Nanobody design against proteasome assembly chaperone 4

The site on proteasome assembly chaperone 4 from Glomeromycetes posed a problem of mixed chemistry. Its helices placed phenylalanine and methionine among lysines, glutamines and a glutamate, so a binder had to cover nonpolar surface while leaving charged and polar groups with partners or water. Every structure and binding outcome here came from computation, not experiment.

Target sequence: MPSEPTTPLCKVYNSTHLFINQKVLFQITTFEDSAFIWVGVAENEVLGNLAVAMPPISSRNNNNNIKASATTILTKDLTETSKQFGQKLATKFKKQFFVSFNLPSNADQMMFSFAEKKVISMINEIWIP

Starting nanobody: QVQLVESGGSLVQPGGSLRLSCAASGRIDDTYSIGWFRQAPGKEREFVAAIQLLDGSTNYADSAKGRFTLSRDNTKNTVYLQMNSLKPDDTAVYYCAATDSLFGLNLEEFYDYWGQGTQVTVSS

Modelled complex:
């Protein structure tokens, strides 16, 4: 039986952005219904935290409290940033996310928000119909 | 677009209570947060309280803790600010605002959408 050519199942997207004087590195690896999100800083590229979030399950219950579940797989600190971000992404995009959010220990709210906005912008460019 | 409309501002006596409402329309979903800010005459706008719609968690300015309570009706796109034990220093225009950021919820520059404000006056 002849078959149609298939689209690649895995794609890697990279970007680099400056926050003040710090290069922040972004890598998004997409699969059919999921993505792996890695964020780090130049000259200290680590994979120290990892969380997984599952999309919300469709329900006959019209309850606005239904949201994505998330759990931490690896942590080098006590922050829950990767878990919280994963839960938000899975809720917003209705897909599975693995999130590894590795900003410096002295990062402030502005740096975290910068990184969050860049990831969401990249996802929107990747998955815009 | 997102539109926010505040209501419930009025004149109230010291020690009184007032409930403000923030009705949201447009593309607000559970990944957004709703914040309340206030601006007294001649002063800079200051943070009052915020609620993350995703998990219901709340954050309050020190001046609001113990007196103000945020809540959301899960069946409506409306957030409520219950203000108890009101003082003359609470007199201000109260604004609701919305952001899709997880961070900086007490910082007005992180909010993209703003209501027109509702006047609260605490006076005898």
């Amino acid at each position: 039986m002849p078959s149609e050519p298939t689209t690649p199942l895995c794609k890697v997207y990279n970007s680099t952005h400056l926050f003040i004087n710090q290069k922040v590195l972004f890598q998004i690896t997409t699969f059919e219904d999921s993505a792996f999100i890695w964020v780090g800083v130049a000259e200290n590229e680590v994979l120290g935290n990892l969380a997984v979030a599952m999309p919300p399950i469709s329900s006959r219950n019209n309850n606005n409290n239904i949201k994505a579940s998330a759990t931490t797989i690896l942590t080098k600190d006590l922050t829950e940033t990767s878990k919280q971000f994963g839960q938000k992404l899975a809720t917003k995009f209705k897909k599975q996310f693995f999130v590894s959010f590795n900003l410096p220990s002295n990062a402030d709210q502005m740096m975290f928000s910068f990184a969050e906005k860049k990831v969401i912008s990249m996802i929107n460019e990747i998955w815009i119909p | 677009q997102v539109q926010l409309v505040e209501s419930g501002g009025s004149l109230v006596q010291p020690g009184g209570s007032l409930r403000l409402s923030c009705a949201a329309s447009g593309r607000i979903d559970d990944t957004y947060s709703i914040g309340w800010f206030r601006q007294a005459p001649g002063k800079e706008r200051e943070f009052v309280a915020a609620i993350q719609l995703l998990d219901g968690s709340t954050n309050y300015a020190d001046s609001a803790k113990g007196r103000f309570t945020l809540s959301r009706d899960n069946t409506k796109n409306t957030v409520y600010l219950q203000m108890n034990s009101l003082k003359p220093d609470d007199t201000a225009v109260y604004y609701c605002a919305a952001t899709d950021s997880l961070f900086g919820l007490n910082l007005e520059e992180f909010y993209d959408y703003w209501g027109q404000g509702t006047q609260v006056t605490v006076s005898s």

Numbering is sequential along each chain, not by an antibody scheme, and all edits were to the binder. Initially, binder T31 in CDR1 and L54 in CDR2 lay against target K88 and T91, while CDR3 reached from target T81 and F85 across to F112 and E116.

Round 1. F103Y+N106T left predicted binding essentially unchanged, and the starting design remained the running best. Tyrosine kept the CDR3 ring against target F112, S113 and E116, exchanging target T81 for F101, which suggested room for a hydroxyl. Binder N106 had only grazed target Q109, so threonine's lack of a lasting contact probably cost little.

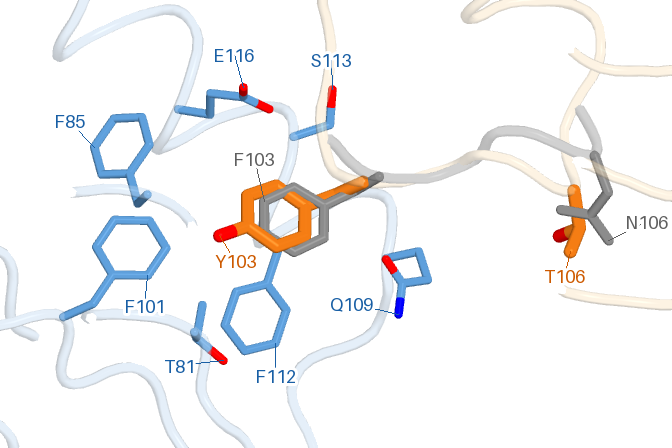
F103Y+N106T near target T81, F101, Q109 and F112, with old side chains gray, new ones orange and target residues blue. In every panel, a dashed line is a polar contact in that particular model; a bond that most other predictions lack is treated as absent in the text.

Round 2. L54Y+L102Y reduced predicted binding. Binder L54 had rested against target K67, Q87, K88 and T91, and L102 in CDR3 against target Q84, F85, K88 and E116. The variant could not be placed reliably, so crowding by the larger rings was only a possible explanation.

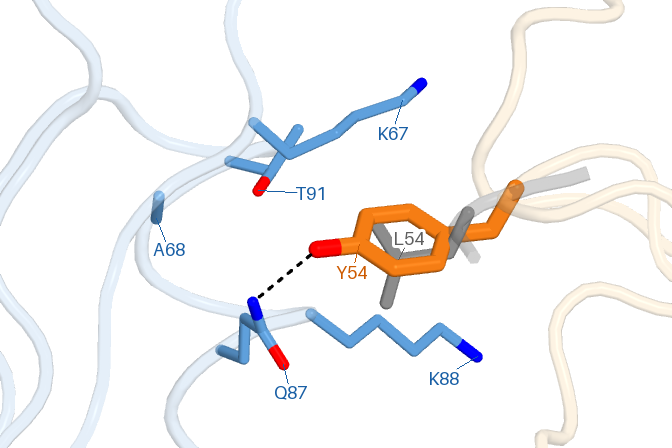
L54Y beside target K67, Q87, K88 and T91.

Round 3. L54R+D100S brought a large predicted loss. No dependable structure emerged, but the pair added positive charge near target K67 and K88 and removed a CDR3 acid whose backbone had bonded to K88. Both edits plausibly worsened the match to this lysine-rich surface.

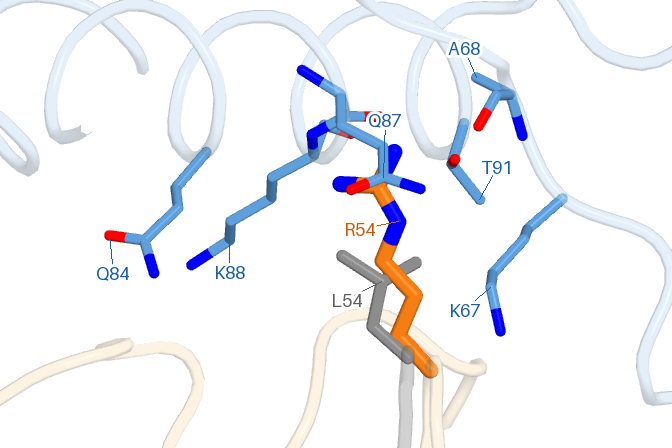
L54R laid onto the earlier design's pose, near target K67, Q87, K88 and T91.

Round 4. S101N+L102N was predicted to be strongly deleterious. Binder S101 had hydrogen-bonded to target E116, and L102 had covered target F85. The new arrangement was uncertain, though asparagine's polar amide seemed a poor replacement for leucine against an aromatic ring.

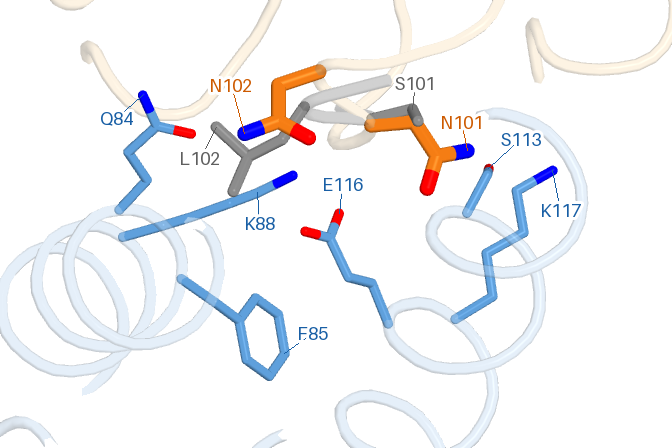
S101N+L102N among target F85, K88, E116 and K117.

Round 5. With L102K+F103S, predicted binding fell sharply. The edits replaced the adjacent hydrophobic side chains that had met target F85 and F112 with a charged one and a small polar one. Lost nonpolar burial was a likely cause, although the model gave no trustworthy pose.

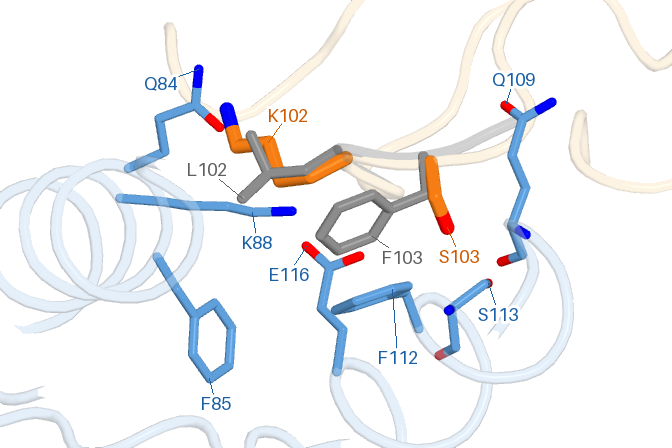
L102K+F103S superimposed on the earlier design's pose, with target F85, K88, F112 and E116.

Round 6. T31E+L102D was predicted to be severely damaging. Binder T31 had lain against target K88, T91 and K92, where an acid might seem complementary. The new contacts were unresolved, but the cost of burying aspartate beside target F85 may have outweighed any attraction to the lysines.

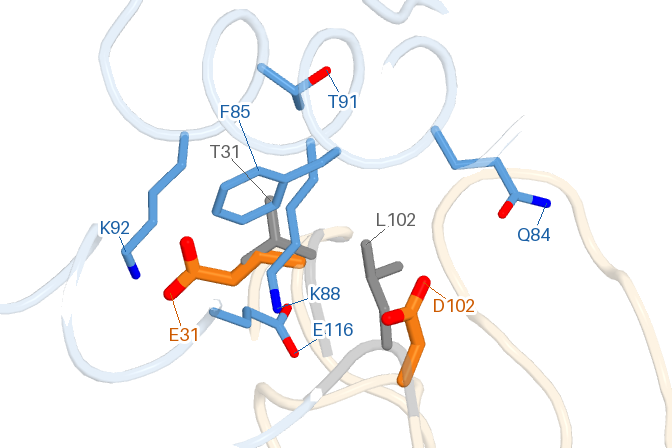
T31E+L102D overlaid on the earlier design's pose, near target F85, K88, T91 and K92.

Round 7. A large predicted loss followed D100V+F110Y. Valine removed a negative charge near target K88, while tyrosine added a hydroxyl to the CDR3 ring that had contacted target M110 and S113. Without a reliable pose or separate edits, neither could be singled out.

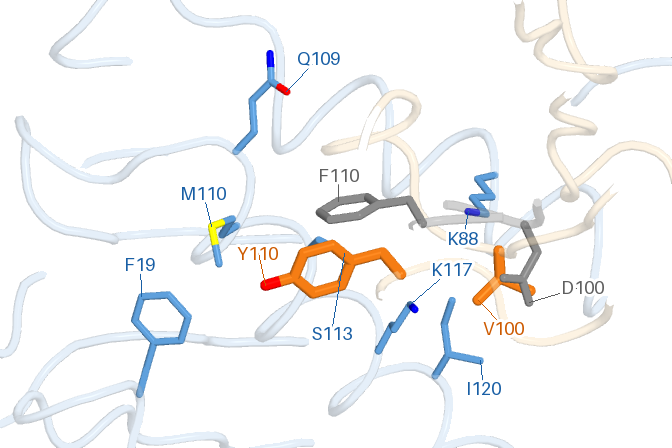
D100V+F110Y with target K88, M110, S113 and K117.

Round 8. L54D+F103H was predicted to be neutral and was not carried forward. Aspartate gave up leucine's packing and merely brushed target K67, whereas histidine stayed against target F112 and hydrogen-bonded to E116. Binder S101 lost its bond to target E116, but binder T31, Y32 and T99 gained bonds to target K88, K92 and K117, respectively. These polar contacts may have offset the lost packing.

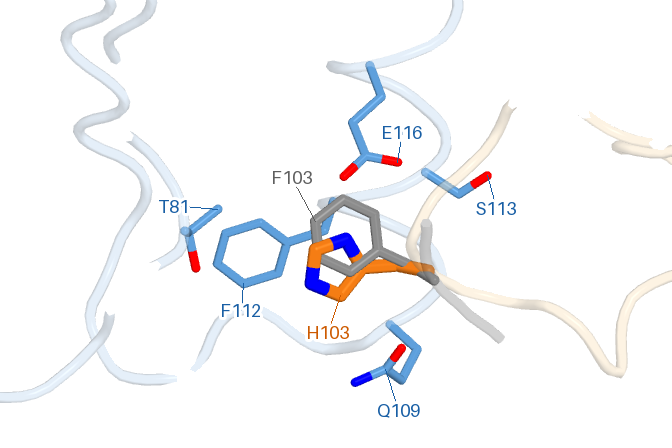
F103H beside target Q109, F112, S113 and E116.

Round 9. F103H+G104H greatly reduced predicted binding. The backbone of G104 in CDR3 had bonded to target Q109, and the variant had no well-defined placement. Since H103 had been tolerated in round 8, suspicion fell on replacing the small, flexible glycine, though the accompanying edits differed.

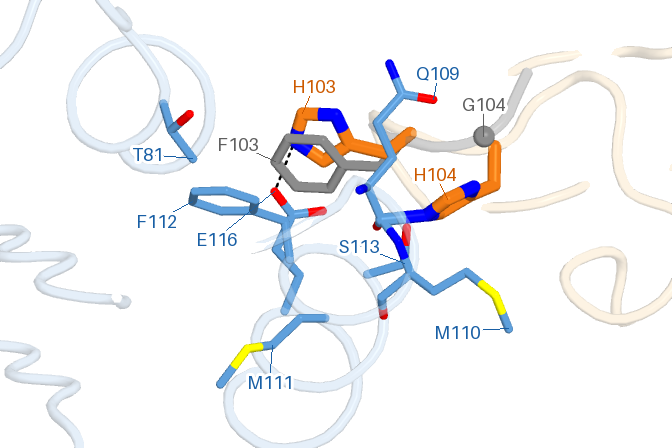
F103H+G104H near target Q109, M110, F112 and E116.

Round 10. F103Y+G104E produced a steep predicted loss. Its contacts could not be established, but Y103 had been accommodated in round 1. This again pointed to binder position 104, where a side chain might disturb the loop's approach to target Q109.

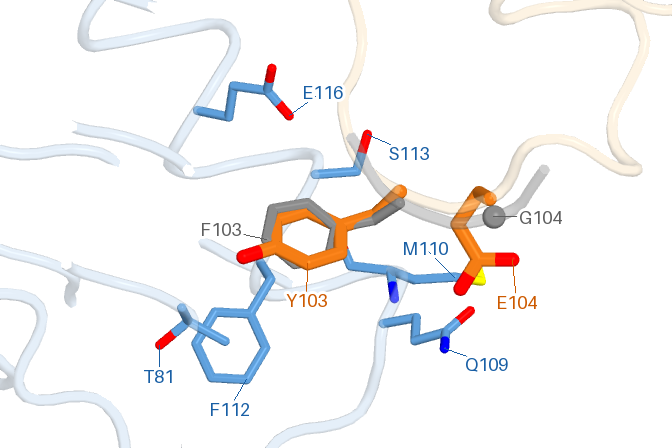
F103Y+G104E near target Q109, F112, S113 and E116.

Round 11. L54I+F103L was predicted to be highly deleterious. Both edits preserved hydrophobicity, yet no convincing complex resulted. Leucine lacked the flat ring that phenylalanine, tyrosine and histidine had presented to target F112, suggesting that shape mattered there, although the pair did not isolate that edit.

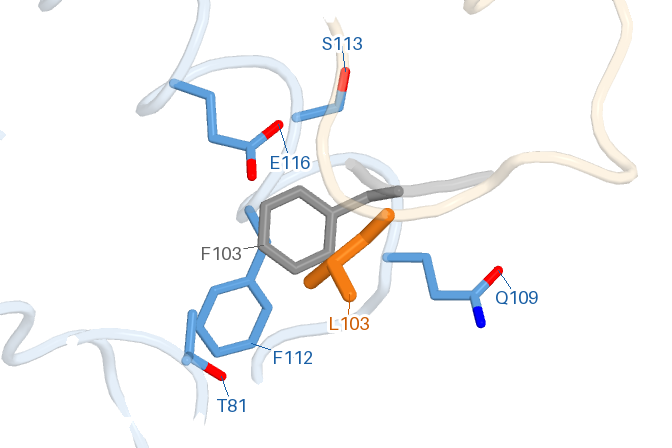
F103L among target T81, F112, S113 and E116.

Round 12. Predicted binding was reduced by T31R+L54F. The pose shifted: binder R31 traded threonine's packing for a backbone bond to target K92, and F54 lay on target T91 and K92, having left K67. Binder D100 gained a salt bridge to target K117 and L102 reached target I120, but L102 lost target Q84 and F103 lost target T81. The bulkier residues apparently favored a poorer overall fit.

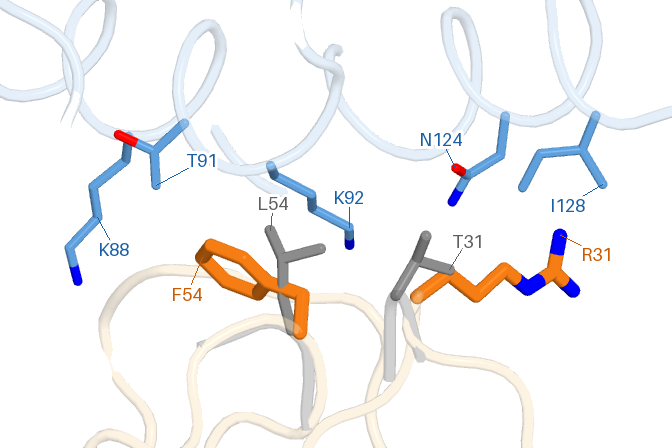
T31R+L54F near target K88, T91 and K92, with the old binder laid onto the new pose.

Round 13. L54I+F110I gave a large predicted gain and became the running best. Binder I54 retained leucine's packing partners and backbone bond to target K67, while I110 left target M110 and only skimmed S113 and K117. Elsewhere, binder D30 met target K67, D55 bonded to target Q84, and S101 switched its bond from target E116 to K117. A smaller residue at 110 may have let the loops settle, but the local contacts did not explain the gain, and L54I had also featured in round 11's loss.

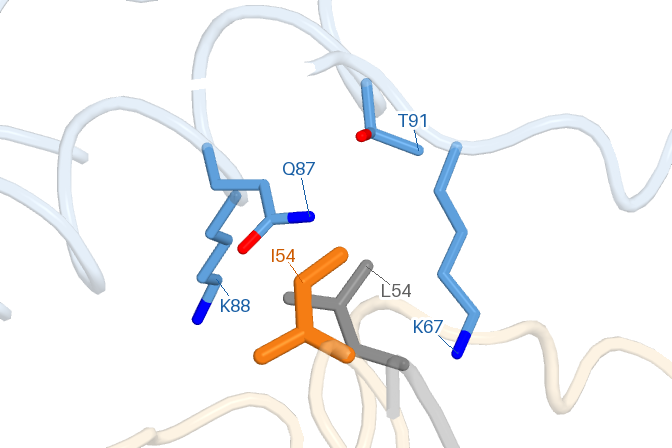
L54I beside target K67, Q87, K88 and T91.

Round 14. D30G+G104I was predicted to be very damaging relative to the new running best. Glycine removed CDR1 packing against target K67. Binder I104 touched target Q109, M110 and S113 but lacked the backbone bond to Q109. Binder F103 also lost a backbone bond to target E116, and L107 left target M110, consistent with a disturbed CDR3.

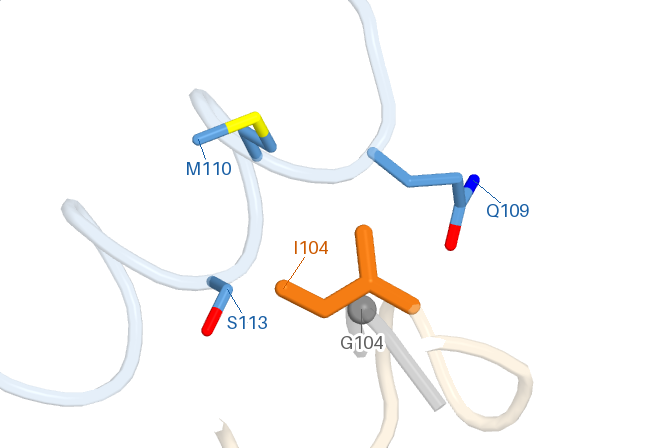
G104I with target Q109, M110 and S113.

Round 15. Q52R+S101L improved predicted binding, and both edits joined the running best. Position 52 in CDR2 hardly reached target Q84 before or after. Binder L101 replaced serine's hydrogen bond with packing against target E116 and K117, while F103 lost contact with target S113. Covering the carbon stems of those charged residues plausibly helped, though the edits were not tested apart.

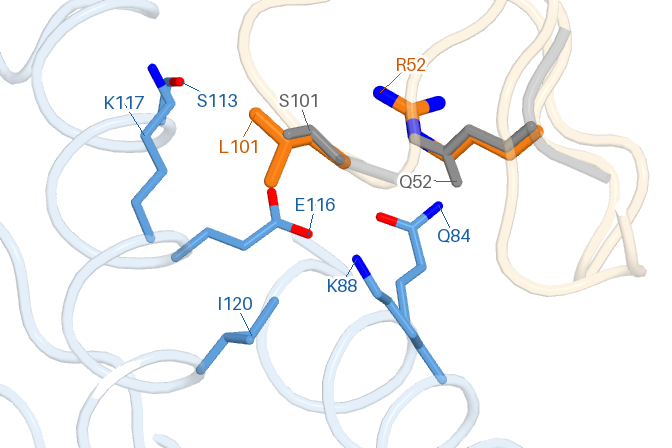
Q52R+S101L near target Q84, E116 and K117.

Round 16. L101Y+L102W caused a large predicted loss and was discarded. Binder Y101 still contacted target E116 and K117, but W102 no longer reached target F85. Binder D30 and I54 both lost target K67, despite a new salt bridge from D100 to target K92. The larger rings may have levered the neighboring loops away.

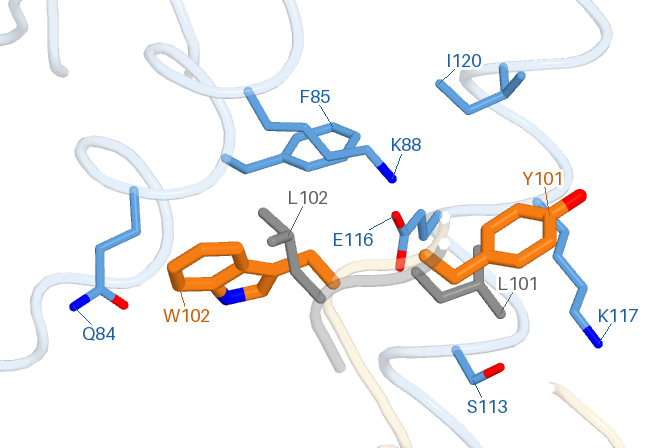
L101Y+L102W among target Q84, F85, K88, E116 and K117.

The overall best design came from round 15 and carried Q52R+L54I+S101L+F110I. Its predicted binding was greatly improved over the start, and its interface was modelled with confidence.

Final nanobody: QVQLVESGGSLVQPGGSLRLSCAASGRIDDTYSIGWFRQAPGKEREFVAAIRLIDGSTNYADSAKGRFTLSRDNTKNTVYLQMNSLKPDDTAVYYCAATDLLFGLNLEEIYDYWGQGTQVTVSS

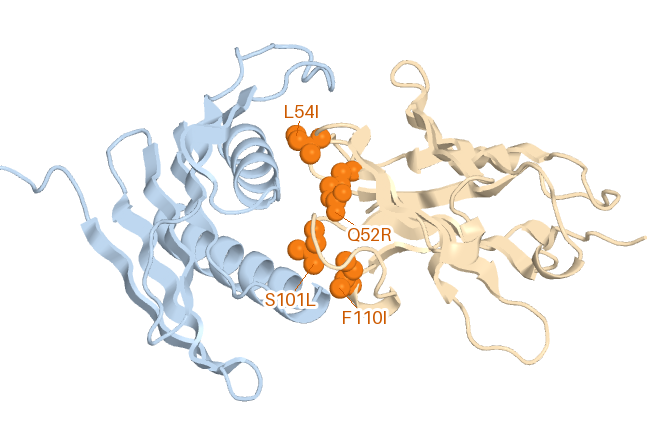
The whole final complex, with the target pale blue, the binder pale orange and side chains differing from the start as orange spheres.

The predictions favored a compact hydrophobic run in CDR3: binder L101 against target E116 and K117, L102 against target F85 and K88, and an aromatic ring at 103 against target F112. Glycine followed at 104, its backbone bonded to target Q109. In the other loops, they favored aliphatic I54 and small T31 against target K88 and T91, bordered by a salt bridge from binder D30 to target K67 and hydrogen bonds from binder D55 and S57 to target Q84. Binder position 110 did not need a ring. The changes to avoid, all inferred from paired edits, were replacing binder D100, L102 or G104, removing the ring at 103, and putting an aromatic or positive side chain at 54.